# A minibinder against a Methanosarcina DUF2119 protein

A tyrosine near the C-terminus of the DUF2119 domain-containing protein from Methanosarcina lay against three helices of a 64-residue minibinder. Around it, the site combined hydrophobic side chains, arginines and exposed loops. All structures and binding effects described here came from computation, and none was measured in a laboratory.

Target sequence: MNTDRIENSCGIEKSEAIENSGGIEKSEAIENSKATKSSETIKSSETIKSSETIENSKGKESSRDSFFSNHECTEMRSDSYPDARMKIYGHERPVRLFVAGLHGDEWKDTTGLLKGIKPPKTGSLALIPLVDCGKYISTLNPDYYPETGKKIIRAIEELKPEIYIELHSYSGENLEKLAGKHRLELIGVPAYSILKEGVLLGSVSPWVRRKYFPKEALCLSFELRKGSMESRKFAARMLEVLKEIQSRDEFIEYMKKEYPAQAKKAMEDYLRFYGEI

Starting binder: MAFGFDPDSEEDVELYRRYSDPNTPEGRRFRQLMKEALLEGSDPFWVSLLSEEQKEEIRRRLRR

Backbone model:
Amino acid sequence: MNTDRIENSCGIEKSEAIENSGGIEKSEAIENSKATKSSETIKSSETIKSSETIENSKGKESSRDSFFSNHECTEMRSDSYPDARMKIYGHERPVRLFVAGLHGDEWKDTTGLLKGIKPPKTGSLALIPLVDCGKYISTLNPDYYPETGKKIIRAIEELKPEIYIELHSYSGENLEKLAGKHRLELIGVPAYSILKEGVLLGSVSPWVRRKYFPKEALCLSFELRKGSMESRKFAARMLEVLKEIQSRDEFIEYMKKEYPAQAKKAMEDYLRFYGEI
Amino acid sequence: MAFGFDPDSEEDVELYRRYSDPNTPEGRRFRQLMKEALLEGSDPFWVSLLSEEQKEEIRRRLRR
Repeated sequence: MNTDRIENSCGIEKSEAIENSGGIEKSEAIENSKATKSSETIKSSETIKSSETIENSKGKESSRDSFFSNHECTEMRSDSYPDARMKIYGHERPVRLFVAGLHGDEWKDTTGLLKGIKPPKTGSLALIPLVDCGKYISTLNPDYYPETGKKIIRAIEELKPEIYIELHSYSGENLEKLAGKHRLELIGVPAYSILKEGVLLGSVSPWVRRKYFPKEALCLSFELRKGSMESRKFAARMLEVLKEIQSRDEFIEYMKKEYPAQAKKAMEDYLRFYGEI
Repeated sequence: MAFGFDPDSEEDVELYRRYSDPNTPEGRRFRQLMKEALLEGSDPFWVSLLSEEQKEEIRRRLRR
């Protein structure tokens, strides 16, 4: 078996384990989250005076979201829960729709990224920070989008976005299964592309892509490494790029320029995939 | 191609196993779906990096 694993297993500076092993700040950045679960669930109180949920005129950021954690999923999926509502900035085209928290516990690493995004400079941006947190239902299941993800479909039908981004997360020990250099040879489908800090780039499920989007739309899926602040930081930077992109072609050019090796590898994999089927 | 697959999900693992194996009815159906998507222009993102000449050559082969 070939092991030219892209060395990208960190291949990057692999072994750089060395890096300042001492200087690493653990993840304590989050340690205080324990307290958040309760107070921020306001949900109940309602009231939220809710207005605030939409208001965010400082809307650029909500100071409360850094403490939310571990809700019972039933409460968190309700439209009365603020993270489950769609927020929209702007009203001109292009329309961009970013969704997170699509199933299972993915909300833990992804919902916060959408709560902190600031409005775009042009066009509009719609955000659904939390779609569902219940039992994991795969987006490869043809019933996901009509049932679990129905709020996504309603947003797509109402807004007709030109740019659609899903945020997902994966357990780090699964990196090889998702992005291994030989994935196409071993299991018959191309690998995710590894961008940086454990963030992977792929496509969205054909069940949503083919049925709801025209061929010119940009539809992407990102996978973040669960528990990794570095993944979240890098993903946030990618979302800032995507928030300002006008079209699929513009993003294609961005990727060719900034990630030429990944672009080359993916093109080779897809040429091979289609040549074999 | 990456479709939001989560190896920690038993459902995804089973769906993935069925669709990835070209020797099952589900794997053949998935590959047919991918062919149809390319013919329609609803391809995965990375396929959009291929030139139109490359895509047309693939389409010509798939139509045989």

That tyrosine was the target's Tyr274. In each trial, a script made one or more substitutions in the parent, meaning the best design up to that point.

## Trp46Asp

In the binder's third helix, Trp46 hydrogen-bonded to the target's Ser193 and packed against Leu201, Met255, Gln262, Ala263, Ala266 and Tyr270. Replacing it with aspartate was predicted to destabilize the complex severely. No reliable binding arrangement emerged, probably because a short, charged side chain could neither fill this largely nonpolar pocket nor tolerate burial there.

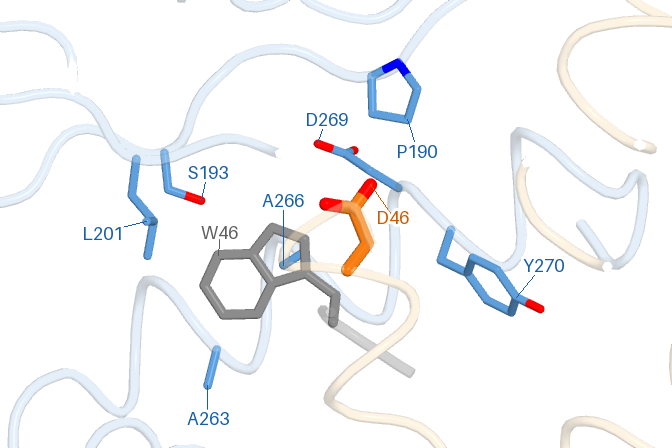
Trp46Asp near the target's Ser193, Leu201 and Tyr270, with the old side chain gray, the new one orange and target residues blue. These views use one predicted model apiece and draw its polar contacts as dashes; only those that persist from model to model count as bonds in the text.

## Arg61Gln

Arg61, in the binder's fourth helix, hydrogen-bonded to the backbone of the target's Tyr274 and touched Gly275. With glutamine, the predicted effect was neutral, and the parent was kept. Gln61 found no lasting partner, suggesting that the arginine's bond contributed little.

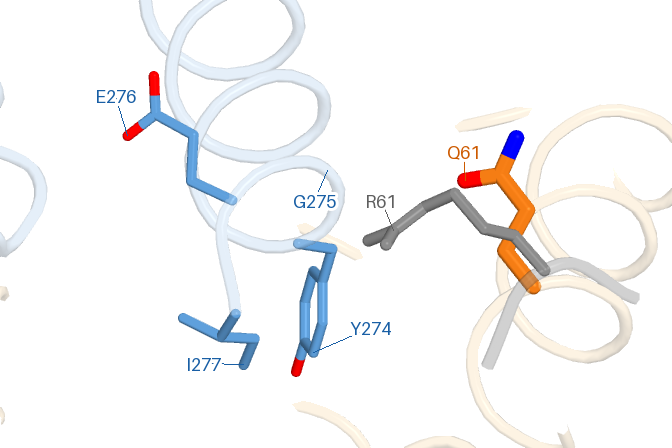
Arg61Gln beside the target's Tyr274 and Gly275.

## Asp43Val

The binder's loop residue Asp43 only grazed the target's Arg209. Valine was predicted to stabilize the complex and was carried forward. It was just as marginal a neighbor of Arg209, so its own contacts did not explain the gain. The binder shifted, however, bringing its Leu33 against the target's Trp207 and its Ile58 against Leu271, so the benefit may have been indirect.

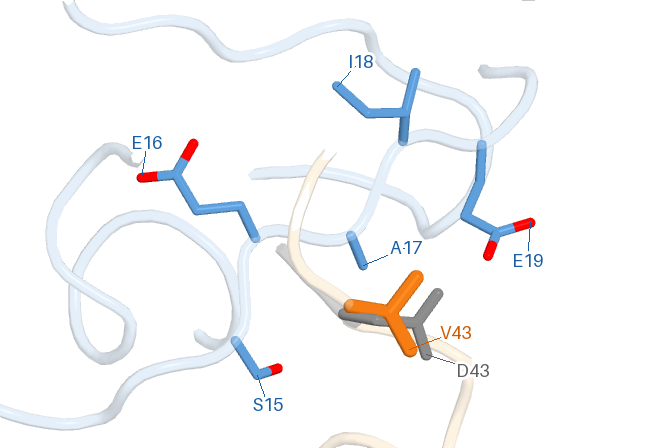
Asp43Val with the target's Ser15, Glu16 and Ile18.

## Leu15Phe

In this parent, Leu15 of the binder's first helix had no consistent target contact. Phenylalanine left predicted stability essentially unchanged and was not adopted. The ring reached the target's Ser138, Leu140 and Asn141, but the binder moved and its Phe5 lost contact with Leu178. Gains and losses may have canceled.

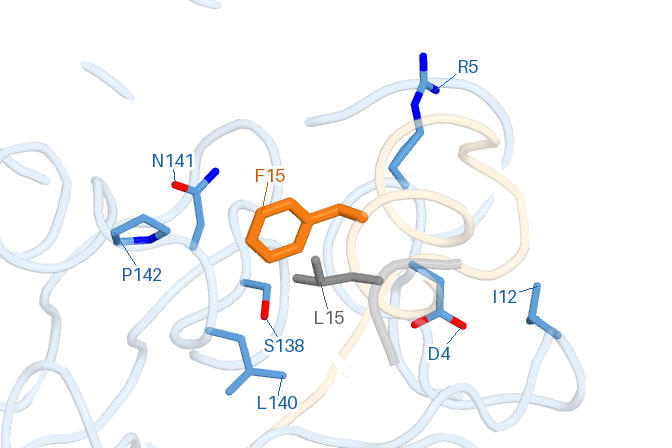
Leu15Phe beside the target's Ser138, Leu140 and Asn141.

## Phe5Tyr/Ser20Arg

The binder's Phe5, in the N-terminal loop, lay against the target's Leu178 and made a backbone hydrogen bond to Tyr192, while Ser20 in the first helix touched Ile187. The predicted effect of the paired substitutions was positive, and both entered the parent.

Tyr5 preserved the old contacts. Arg20 packed against the target's Ile187 and Gly188 and hydrogen-bonded to the Ile187 backbone, as suits a long side chain tipped with donors. The binder's Tyr19 also gained a bond to the backbone of the target's Leu140. Neither substitution was tested alone, so the credit could not be divided.

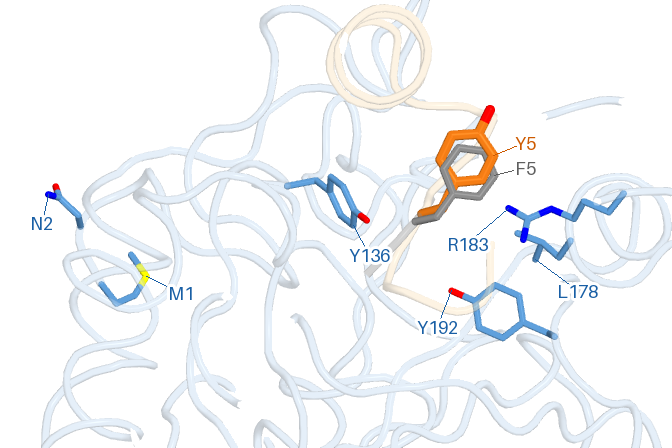
Phe5Tyr near the target's Leu178 and Tyr192.

## Glu10Pro

Glu10, early in the binder's first helix, made no persistent contact with the target. Proline was predicted to neither stabilize nor destabilize the complex appreciably, and the parent stood. Pro10 also stayed clear of the interface and was probably tolerated because a helix's first turn can accommodate proline.

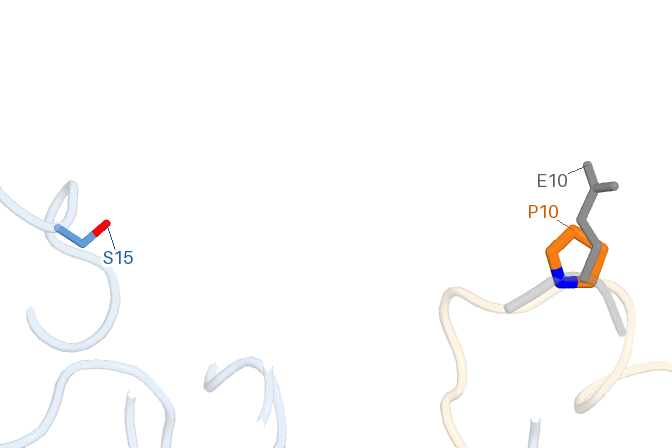
Glu10Pro with the target's Ser15.

## Asp12Glu

From the same binder helix, Asp12 hydrogen-bonded to the target's Tyr136 and Ser138. Lengthening it to glutamate had a negligible predicted effect, so aspartate stayed. Glu12 packed against both residues and bonded to the Ser138 backbone, apparently an even exchange.

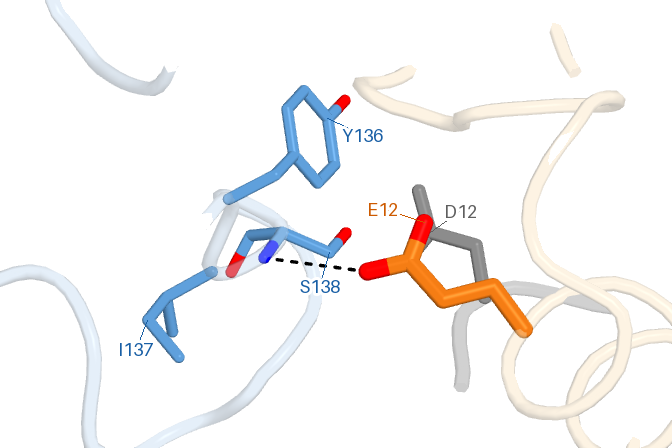
Asp12Glu beside the target's Tyr136 and Ser138.

## Leu50Lys

Just past the binder's third helix, Leu50 rested on the target's Met267 and Leu271. For lysine, the predicted effect was strongly negative. The binder shifted, and Lys50 did no more than brush Glu253. A charged amine was probably a poor match for the hydrophobic patch that leucine had covered.

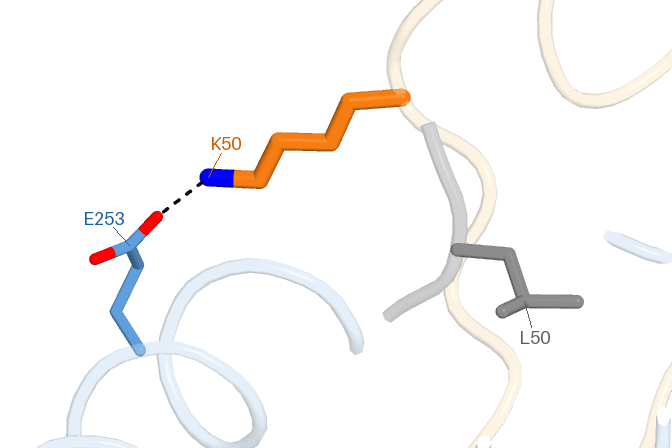
Leu50Lys with the target's Glu253, the old binder superimposed on the new pose.

## Ala37Tyr

Ala37, in the binder's second helix, sat against the target's Arg210. Tyrosine was predicted to destabilize the complex greatly. Although the ring touched Pro206, Arg209 and Arg210, contacts disappeared between the binder's Met34 and the target's Phe273, and between the binder's Ser42 and Arg210. The bulky ring may have crowded a closely fitting surface.

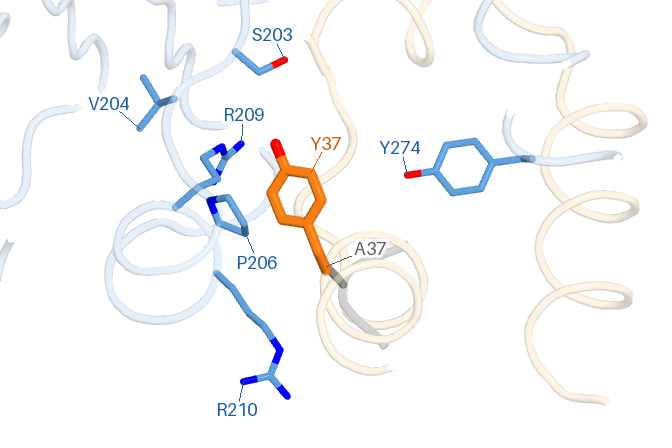
Ala37Tyr beside the target's Pro206, Arg209 and Arg210.

## Asp8Trp

The binder's loop residue Asp8 hydrogen-bonded to the target's Asn174, close to the like-charged Glu173. With tryptophan, the predicted effect was negative. Trp8 packed against Asn174 and Lys177 without the hydrogen bond, and the binder shifted, its Ala2 and Phe3 losing contact with the target's Ser203. Any relief of repulsion was apparently outweighed by these losses.

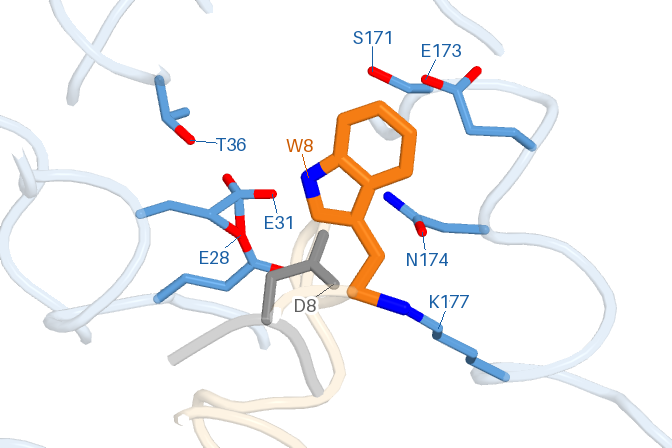
Asp8Trp near the target's Glu173, Asn174 and Lys177.

## Arg31Met/Val43Tyr

Arg31 of the binder's second helix leaned on the target's Ile277, and Val43 scarcely reached Arg209. Together, methionine and tyrosine were predicted to destabilize the complex. Met31 touched Phe273 and Ile277, while Tyr43 only skimmed Arg209 and Arg248. The binder's Lys35 and Ser48 lost hydrogen bonds to the target's Ile277 and Arg248, respectively. Those losses may have mattered, but neither substitution could be blamed individually.

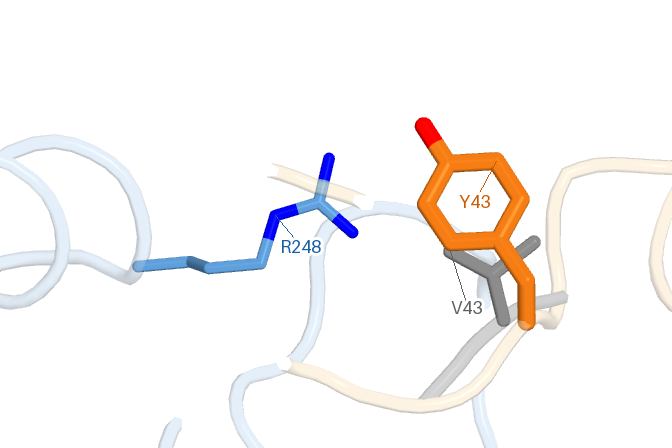
Val43Tyr near the target's Arg248.

## Glu40Lys

In the binder's second helix, Glu40 formed a salt bridge with the target's Arg210. Reversing the charge had a negative predicted effect. Lys40 made only glancing contact with Lys215, and the binder shifted, drawing its Ala37 off Arg210. The likely cause was the exchange of attraction for repulsion on a positively charged surface.

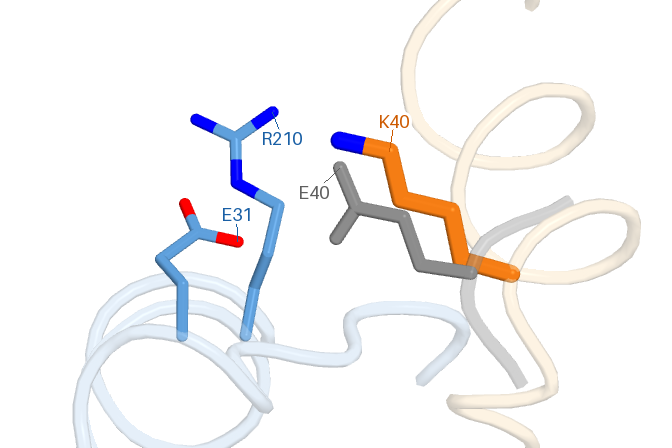
Glu40Lys with the target's Arg210.

## Leu62Phe

Leu62, in the binder's fourth helix, was just within reach of the target's Tyr274. Phenylalanine was predicted to stabilize the complex, and this design became the parent. Phe62 packed against Tyr274 and Ile277, and the binder's Arg61 regained its bond to the Tyr274 backbone. The flat ring probably covered nonpolar surface that leucine had left exposed.

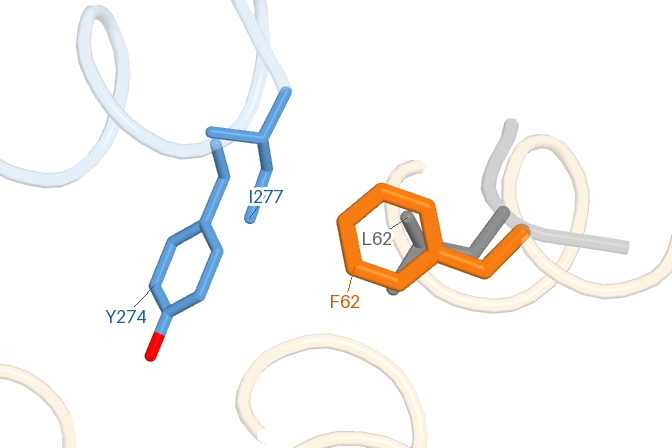
Leu62Phe beside the target's Tyr274 and Ile277.

## Phe62Trp

The binder's Phe62, now seated on the target's Tyr274 and Ile277, was enlarged to tryptophan. The predicted effect was negative. Trp62 hydrogen-bonded to the Tyr274 backbone but gave up the packing, and the binder moved, breaking the bond from its Arg61. Phenylalanine seemed to fit a space that leucine underfilled and tryptophan exceeded.

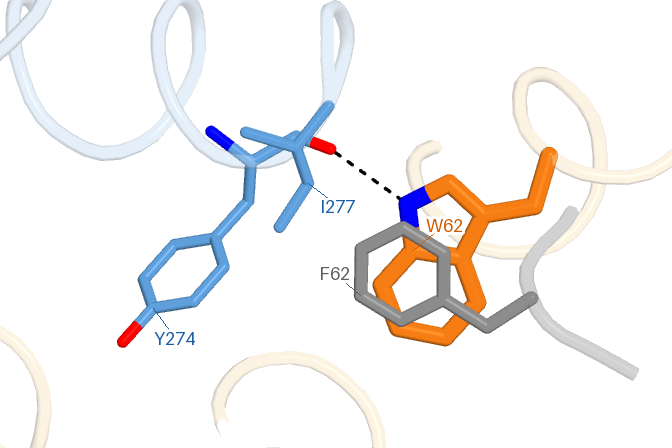
Phe62Trp beside the target's Tyr274 and Ile277, the old binder superimposed on the new pose.

## Asp6Trp/Trp46Gln

In this parent, the binder's loop residue Asp6 hydrogen-bonded to the target's Thr47 and touched Ser45, Ile48 and Tyr136, while Trp46 filled its pocket. The double substitution was predicted to destabilize the complex.

In the shifted binder, Trp6 lay against the target's Lys177 and Ile187. Gln46 bonded to Ser203 and kept Ala266 and Tyr270, but lost the rest of the pocket. Poorer filling would agree with the Trp46Asp trial, although position 6 may also have contributed.

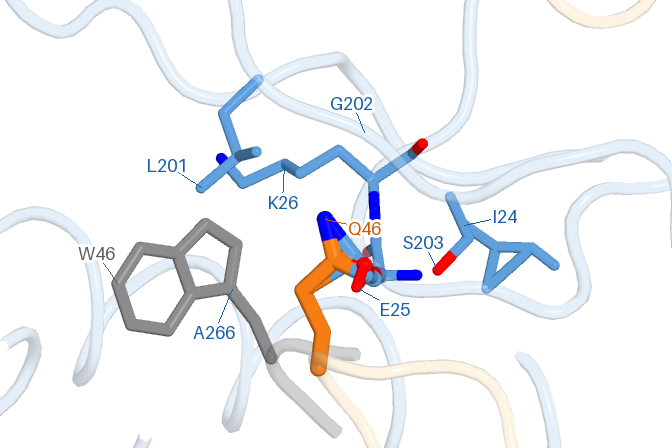
Trp46Gln near the target's Leu201, Ser203 and Ala266.

## Asp8Phe

The binder's Asp8 still bonded to the target's Asn174 beside Glu173. A negative effect was predicted for phenylalanine. The ring packed against Asn174, Lys177 and Leu178, but the hydrogen bond vanished and the binder shifted. As with tryptophan, aromatic packing seemed a poor replacement for a small polar contact.

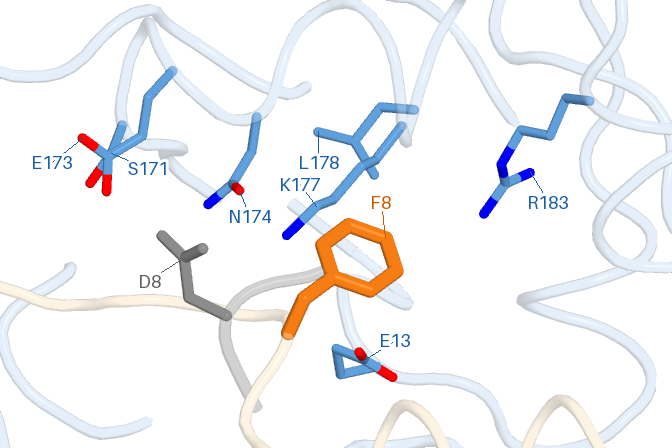
Asp8Phe near the target's Asn174, Lys177 and Leu178.

## Tyr5Asn

By now, the binder's Tyr5 made only slight contact with the target's Leu178, Arg183, Ile187 and Tyr192. Asparagine made little difference to predicted stability, and tyrosine was retained. Asn5 hydrogen-bonded to Tyr136, suggesting that this position did not depend on an aromatic ring.

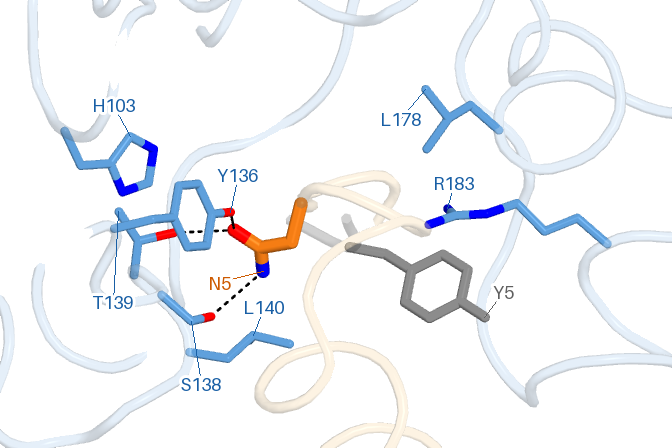
Tyr5Asn near the target's Tyr136, Leu178 and Arg183.

## The resulting design

The best design carried Phe5Tyr/Ser20Arg/Asp43Val/Leu62Phe. It was predicted to form a far more stable complex than the starting binder, with a confidently modelled interface.

Final binder: MAFGYDPDSEEDVELYRRYRDPNTPEGRRFRQLMKEALLEGSVPFWVSLLSEEQKEEIRRRFRR

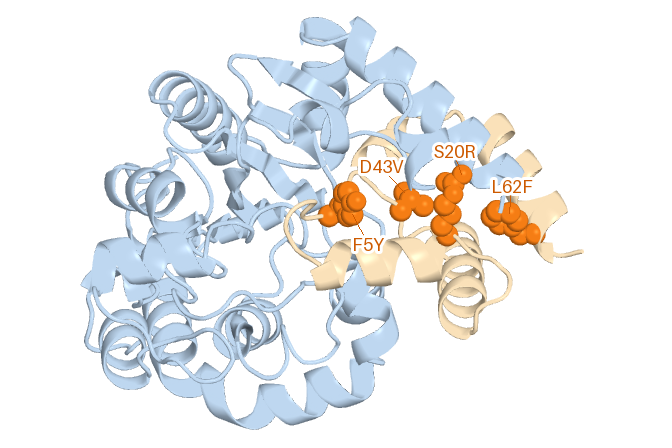
The whole final complex, with the target pale blue, the binder pale orange and side chains that differ from the start as orange spheres.

## What the target favored

The predictions favored a hydrophobic core, with binder Trp46 in the pocket lined by the target's Leu201, Met255 and Tyr270, and binder Leu50 over Met267 and Leu271. Charged residues at either position carried large predicted penalties. The binder's Phe45 and Leu49 extended this core but were never varied. Against the target's Tyr274 and Ile277, phenylalanine at binder position 62 was preferred to leucine or tryptophan.

Near the target's Arg210, the models favored an acid at binder position 40 and a small residue at 37, arguing against lysine and tyrosine, respectively. Beside the target's Asn174, binder Asp8 was preferred to aromatic rings. Valine outperformed aspartate at binder position 43, and Arg20 was favored in combination with Tyr5. Binder positions 5, 10, 12, 15 and 61 tolerated the single substitutions tried. Added bulk was best avoided wherever it displaced established contacts.